Side-chain edits in a minibinder against a bacterial AtuA-related protein

A phenylalanine projects from a strand of the target, a bacterial AtuA-related protein, at a site that also holds leucines, asparagines and basic residues. An 84-residue minibinder lays two helices across this surface. All structures and binding effects here are evaluated by computation, not measured.

Target sequence: MPKVMLKDVCHARSGDKGDTVNLGLLCYDPADYDWVKQHVTAEAVLKHFAPLAKGPARRFELPNLSAFNFLIEHALDGGVTKALMIDGHGKGYSACLLEMMIDCDVAPKGLASRGHPGQPTGEAA

Starting binder sequence: GDEESEEEEAEEEIENIFQILVTNGPFIIERFGSREEAEKEFEKVFVILIEQFSEDAKEVYDRYEEKFQKVIEEIFKEYDKESN

In silico complex, binder last:
């Protein structure tokens, strides 16, 4: 079963208002939109940030941009992550999102065309 | 009252849409080669997002057309400052 790191498929940005964070996730290759849509659900994103982010999380689809946006409520409940956001690195959330590892049956098509091999995991002998 | 509370909730949802526009602003500006093309894309994104938010937001979004234009102007101002 291939394991793909999200940073190899997407670019990301983040912004915040109060304790709500929004995460923009843009496919490098439009051909990977459906792959990301299948694997990077609001539930997957919230789980990736647990227990730090309490949610709820909502996903918005931007097919015209081959992108998604996630709104995560109660995303900063104090502590170390708030310190990172205070440093003005909204990239802290986006960088963390891009570290998400995705187990998939088929690797995204755009990954092969960019010359970025996925890390081999669970390969048959 | 209740009407004021409902309007505040719809405003909060519209503000979330504006924050999404701000977050994606550089992607849109860089992808579409003219300001006019980018502005049209911001309008498309706004409509796409409204359809995914609550019915309350859909019912009042026309009231925010002037604020939408102000938000877009601010996105371009911030982008131009970073580019200059």
């Amino acid at each position: 079963m291939p394991k793909v790191m999200l940073k190899d498929v997407c670019h990301a940005r983040s912004g915040d208002k109060g304790d709500t964070v929004n995460l923009g996730l843009l496919c490098y290759d439009p051909a990977d939109y459906d792959w990301v849509k299948q694997h990077v659900t609001a539930e997957a994103v919230l789980k990736h940030f647990a227990p730090l982010a309490k949610g709820p999380a909502r996903r918005f689809e931007l097919p015209n941009l081959s992108a998604f946006n996630f709104l995560i409520e109660h995303a900063l409940d104090g502590g170390v992550t708030k310190a990172l956001m205070i440093d003005g690195h909204g990239k802290g959330y986006s960088a963390c999102l891009l570290e998400m590892m995705i187990d998939c049956d088929v690797a995204p098509k755009g990954l092969a065309s960019r010359g970025h091999p996925g890390q081999p995991t669970g390969e048959a002998a | 009252g209740d009407e004021e509370s409902e309007e505040e909730e719809a405003e909060e949802e519209i503000e979330n849409i504006f924050q999404i526009l701000v977050t994606n602003g550089p992607f849109i500006i860089e992808r579409f080669g003219s300001r006019e093309e980018a502005e049209k894309e911001f309008e498309k994104v706004f409509v796409i997002l409204i359809e995914q938010f609550s019915e309350d937001a859909k019912e009042v979004y026309d009231r925010y057309e002037e604020k939408f234009q102000k938000v877009i102007e601010e996105i371009f101002k911030e982008y131009d400052k970073e580019s200059n």

Each mutant carries two binder edits, so neither edit's effect is isolated. It is compared with the working design, initially the starting binder, and replaces it only if predicted to bind better.

In I20S/I48E, the edited isoleucines are Ile20, which packs against target Asn22, Asn69 and Leu71, and Ile48, which rests on target Asn64. Binding-wise, the mutant is predicted to be impaired. Ser20 hydrogen-bonds to Asn22 and Asn69, and Glu48 to Asn64, but these bonds probably fail to repay the lost nonpolar packing.

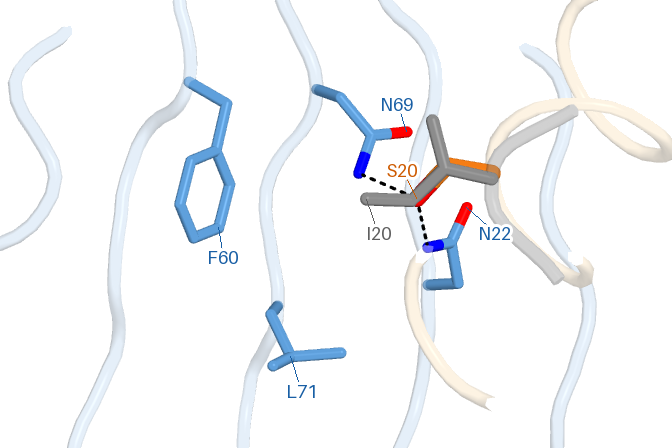
I20S near target Asn22, Phe60, Asn69 and Leu71, with the old side chain gray, the new one orange and target residues blue. Here and below, any dashes link polar atoms that lie close in one sampled model; the discussion ignores those that don't recur across predictions.

Q19E/F53L changes Gln19, which lies against target Lys17, and the loop residue Phe53, which touches target Phe60 and Leu71. The predicted verdict is favorable, and this becomes the working design. Glu19 stays against Lys17 and Leu53 keeps Phe60, which binder Ile17 now also reaches. Charge complementarity with the lysine may help, as may a better fit around Phe60.

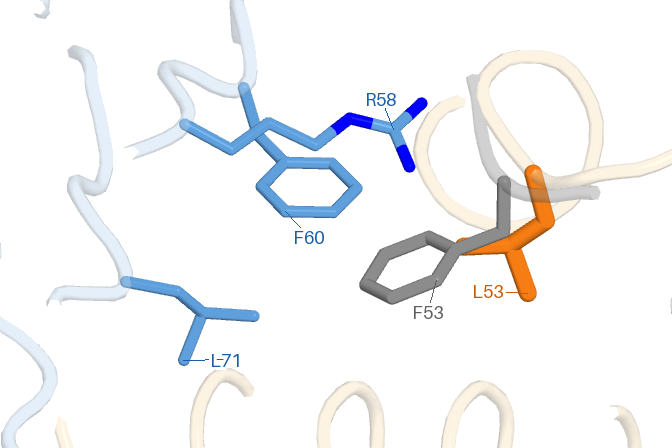
F53L near target Arg58, Phe60 and Leu71.

D2N/I20S alters Asp2, which has no lasting target contact, and Ile20, now against target Asn22, Phe60, Asn69 and Leu71. Relative to the working design, it reduces predicted binding. Asn2 remains unengaged, while Ser20 hydrogen-bonds to target Asn69 and the Gly24 backbone. Lost isoleucine packing is the likelier cause.

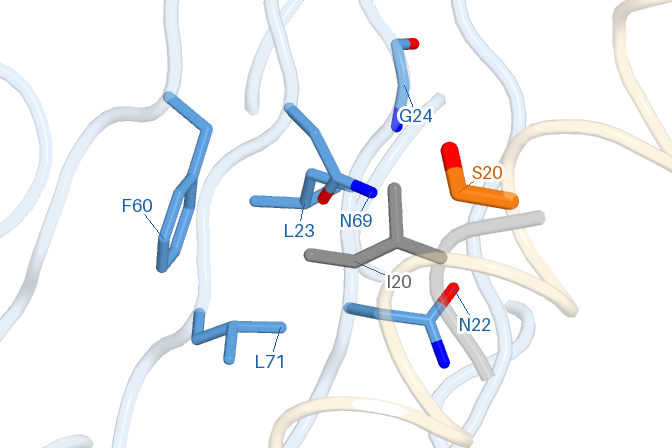
I20S near target Asn22, Gly24, Phe60, Asn69 and Leu71.

P26L/R31S replaces Pro26, which sits on target Arg13, and Arg31, which lies along target Leu65 and hydrogen-bonds to its backbone. The mutant is expected to bind much worse. Leu26 only grazes Arg13, Ser31 makes no stable contact, and binder Glu41 leaves Leu65. Serine is probably too short to cover that leucine.

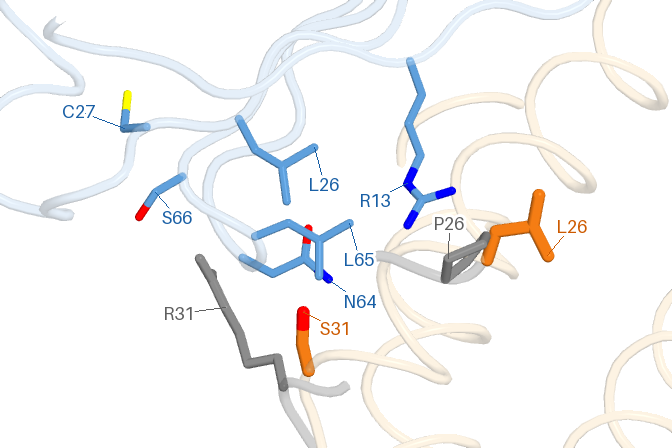
R31S and P26L near target Arg13, Asn64 and Leu65.

I48V/L53H edits Ile48, against target Asn64, and Leu53, against target Phe60. Predicted binding under these edits is severely impaired. Val48 only brushes target Glu61, Pro63 and Asn64. His53 keeps Phe60 and hydrogen-bonds to target Arg58, but binder Ile17 loses Phe60. Shorter reach and added polarity may both loosen the packing.

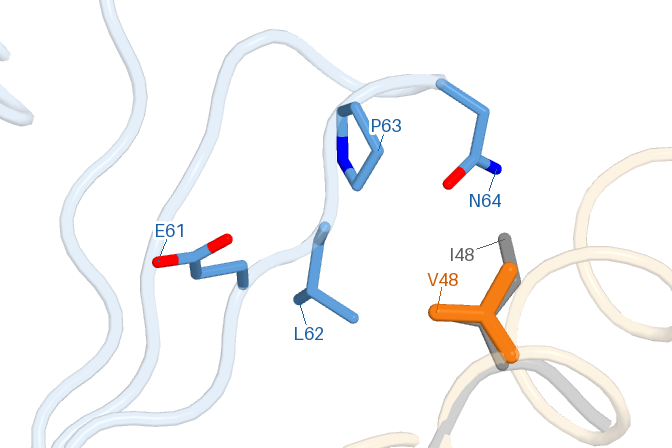
I48V near target Glu61, Leu62, Pro63 and Asn64.

T23V/P26V changes Pro26, on target Arg13, and Thr23, which packs against target Arg13, Ser14 and Asn22, with a backbone hydrogen bond to Arg13 and another bond to Asn22. Binding-wise, the mutant is computed to be far weaker. Both valines touch only Arg13. Valine resembles threonine in shape but lacks its hydroxyl, suggesting that the lost polar contacts matter.

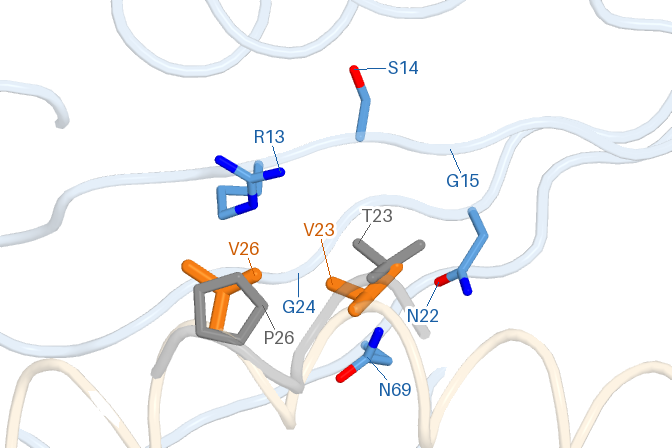
T23V and P26V near target Arg13, Ser14 and Asn22.

N24L/R31K replaces Asn24, now only loosely touching target Gly24, Leu62 and Asn69, and Arg31, on target Leu65. The predicted verdict is favorable, and both edits join the working design. Leu24 lightly touches target Gly24, Leu26 and Leu62. Lys31 keeps the packing without the backbone bond, and binder Phe27 shifts from target Arg13 toward Leu65. Leucine may suit these nonpolar neighbors, although the contacts do not clearly explain the gain.

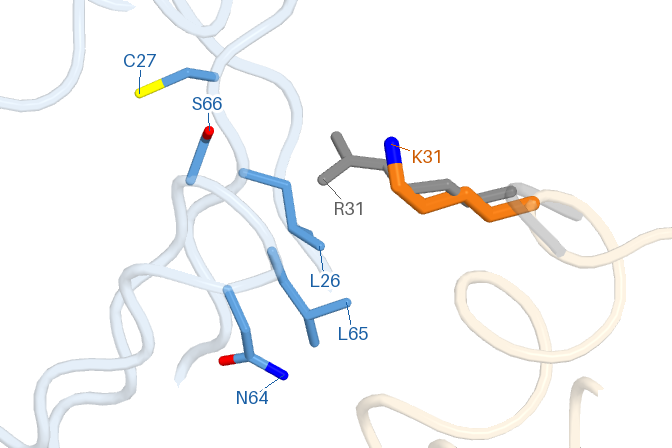
R31K near target Leu26, Asn64 and Leu65.

I28M/F32M edits Ile28 and Phe32, both against target Leu65. The pair lowers predicted binding. Met28 maintains contact but Met32 does not, so the leucine probably loses part of its cover.

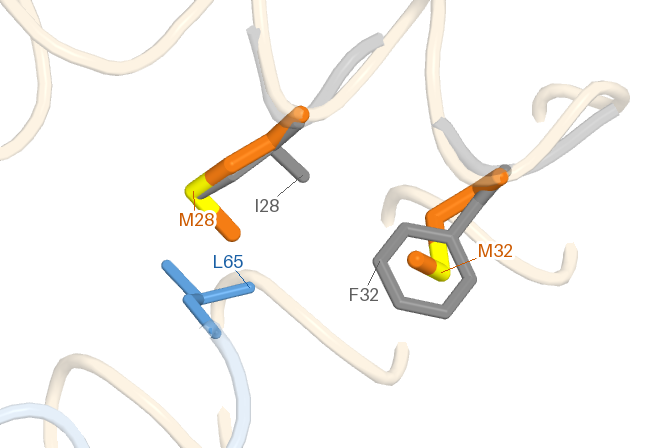
I28M and F32M near target Leu65.

F32Y/L53M changes Phe32, on target Leu65, and Leu53, on target Phe60. The mutant is expected to bind less well. Tyr32 scarcely reaches Leu65, and Met53 leaves Phe60 and merely grazes target Arg58. Even these conservative edits appear to loosen the nonpolar contacts.

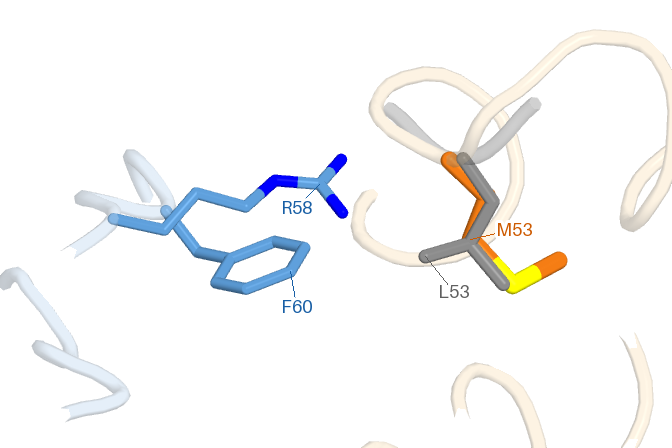
L53M near target Arg58 and Phe60.

I20S/I28V shortens Ile20, against target Asn22, Phe60 and Asn69, and Ile28, against target Leu65. Modelled binding under these edits is greatly impaired. Ser20 offers only a hydrogen bond to Asn69, and Val28 hardly meets Leu65. Both smaller side chains probably leave gaps.

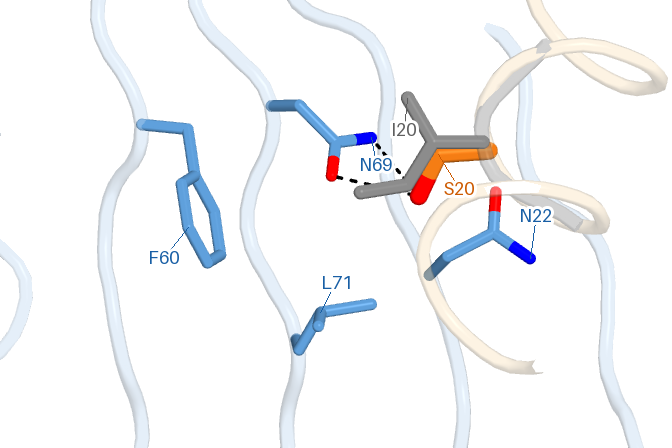
I20S near target Asn22, Phe60, Asn69 and Leu71.

Q52K/L53F edits Leu53 and Gln52, both against target Phe60; Gln52 also makes backbone-mediated hydrogen bonds with target Arg58 and Glu61. Binding-wise, the prediction is weaker. Lys52 keeps Phe60 but neither bond, while the restored Phe53 finds no stable contact and binder Ile17 loses Phe60. Lysine probably cannot reproduce the amide's bonding along the strand.

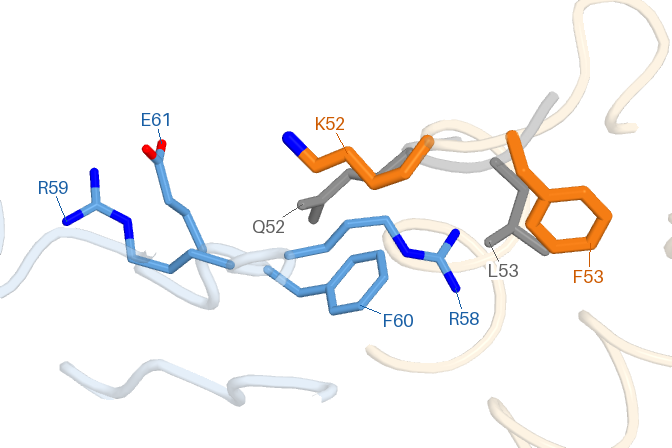
Q52K and L53F near target Arg58, Phe60 and Glu61.

E41L/Q52E replaces Glu41, which hydrogen-bonds to target Asn64 and touches Leu65, and Gln52, on the target strand bearing Phe60. The predicted verdict is strongly unfavorable. No reliable pose emerges, so new contacts cannot be assigned. Leucine's side chain cannot hydrogen-bond and glutamate lacks glutamine's donor group, either of which could contribute.

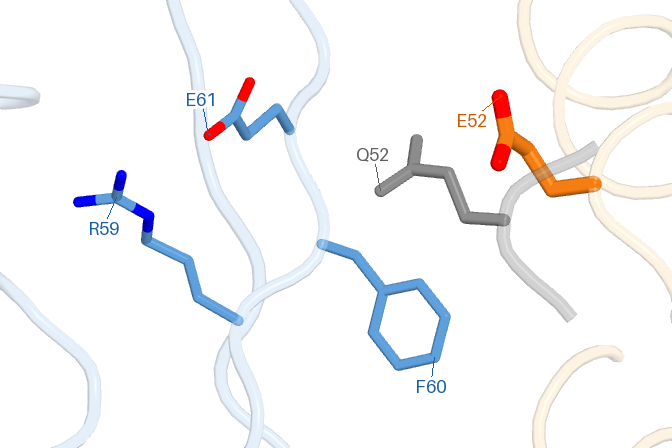
Q52E near target Arg59, Phe60 and Glu61, with the mutant overlaid on the earlier design's pose.

E19F/L24H changes Glu19, against target Lys17, and Leu24, lightly touching target Gly24, Leu26 and Leu62. It sharply reduces predicted binding. Phe19 spreads over target Gly15, Asp16, Lys17 and Asn22, while His24 packs against Leu26 and Leu62 and hydrogen-bonds to target Asn69. Binder Ile20 loses Asn22, however, so the ring at 19 may displace useful packing as well as removing a complementary charge.

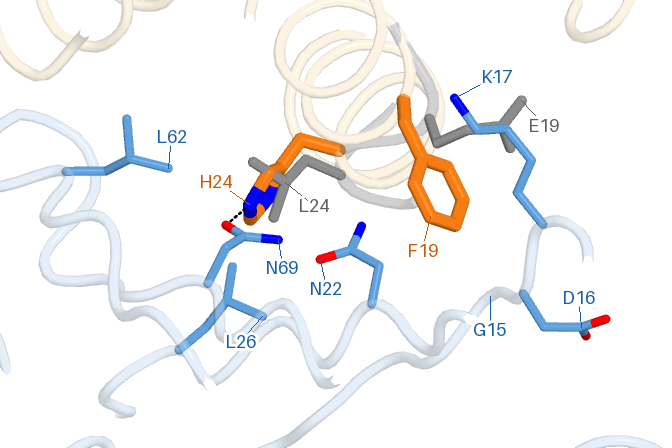
E19F and L24H near target Lys17, Asn22, Leu26, Leu62 and Asn69.

I17K/E19A edits Ile17, on target Phe60, and Glu19, on target Lys17. The mutant is expected to bind far worse. The new lysine still touches Phe60, but Ala19 only skims target Asn22, and the second helix loses packing on target Leu62, Asn64 and Leu65. A charge beside the aromatic ring and the missing acid are both plausible costs.

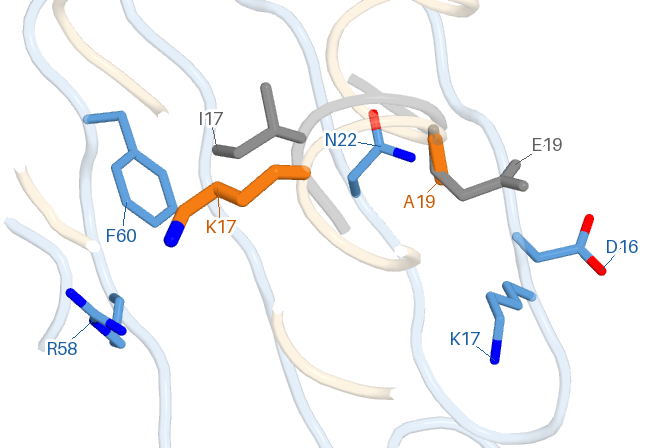
E19A and I17K near target Lys17, Asn22 and Phe60.

E19F/F32G replaces Glu19, beside target Lys17, and Phe32, on target Leu65. Predicted binding under these edits is heavily impaired. Phe19 contacts target Gly15 to Lys17, Thr20 to Asn22, and Leu71, but again binder Ile20 loses Asn22. Gly32 has no side chain to cover Leu65, which probably adds to the loss.

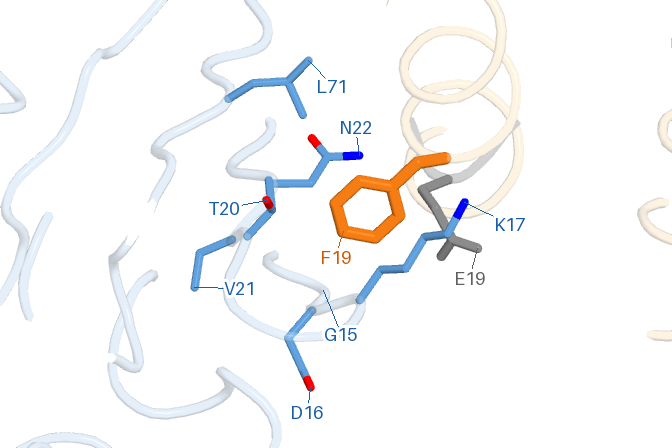
E19F near target Gly15, Asp16, Lys17, Asn22 and Leu71.

E19W/L53D changes Glu19, against target Lys17, and Leu53, against target Phe60. Binding-wise, the mutant is predicted to be impaired. Trp19 covers the same broad patch as the preceding phenylalanine, and Asp53 forms a salt bridge with target Arg58. These gains apparently do not offset binder Ile20 losing Asn22, or positions 17 and 53 losing Phe60.

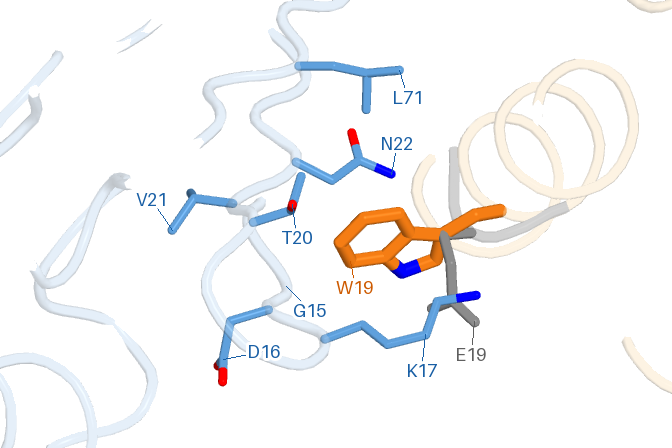
E19W near target Gly15, Asp16, Lys17, Asn22 and Leu71.

T23Y/Q52I replaces Thr23, hydrogen-bonded to target Arg13 and Asn22, and Gln52, hydrogen-bonded to target Arg58 and Glu61. The computed verdict is strongly unfavorable. The pose is too uncertain to read contacts from. Tyrosine may be too bulky for threonine's place, and isoleucine has no amide to offer the strand.

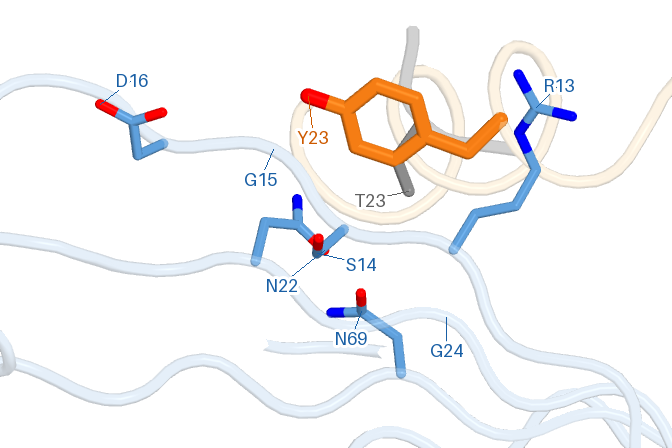
T23Y near target Arg13, Ser14, Gly15 and Asn22.

The best design overall is Q19E/N24L/R31K/F53L, predicted to bind far better than the starting binder, with a confidently modelled interface.

Final binder sequence: GDEESEEEEAEEEIENIFEILVTLGPFIIEKFGSREEAEKEFEKVFVILIEQLSEDAKEVYDRYEEKFQKVIEEIFKEYDKESN

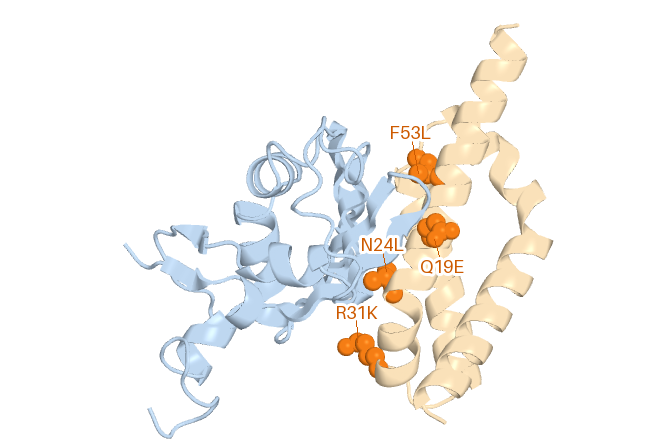
The final complex, with the target pale blue, the binder pale orange and side chains that differ from the start as orange spheres.

The predictions favor close nonpolar packing around two target residues, although paired edits make each positional preference an inference. Target Phe60 is best served by binder Ile17, Ile20, Leu49 and Leu53. Target Leu65 is covered by binder Phe27, Ile28, Phe32, Val45 and the long side chain of Lys31. Nearby, the predictions favor leucine at 24, proline at 26 and isoleucine at 48.

The favored polar residues of the binder are a small hydroxyl-bearing threonine at 23 for target Arg13 and Asn22, a glutamine amide at 52 for the target Glu61 backbone, and glutamate at 41 for target Asn64. Acids complement the target's basic residues, with binder Glu15 and Glu19 at Lys17 and binder Glu13 at Arg58.

The predictions disfavor trading packing for polar contacts at binder positions 20, 48 and 53, stripping cover from target Leu65, and replacing Thr23 or Gln52. They also disfavor aromatic rings at 19, whose broader contact never accompanies better predicted binding.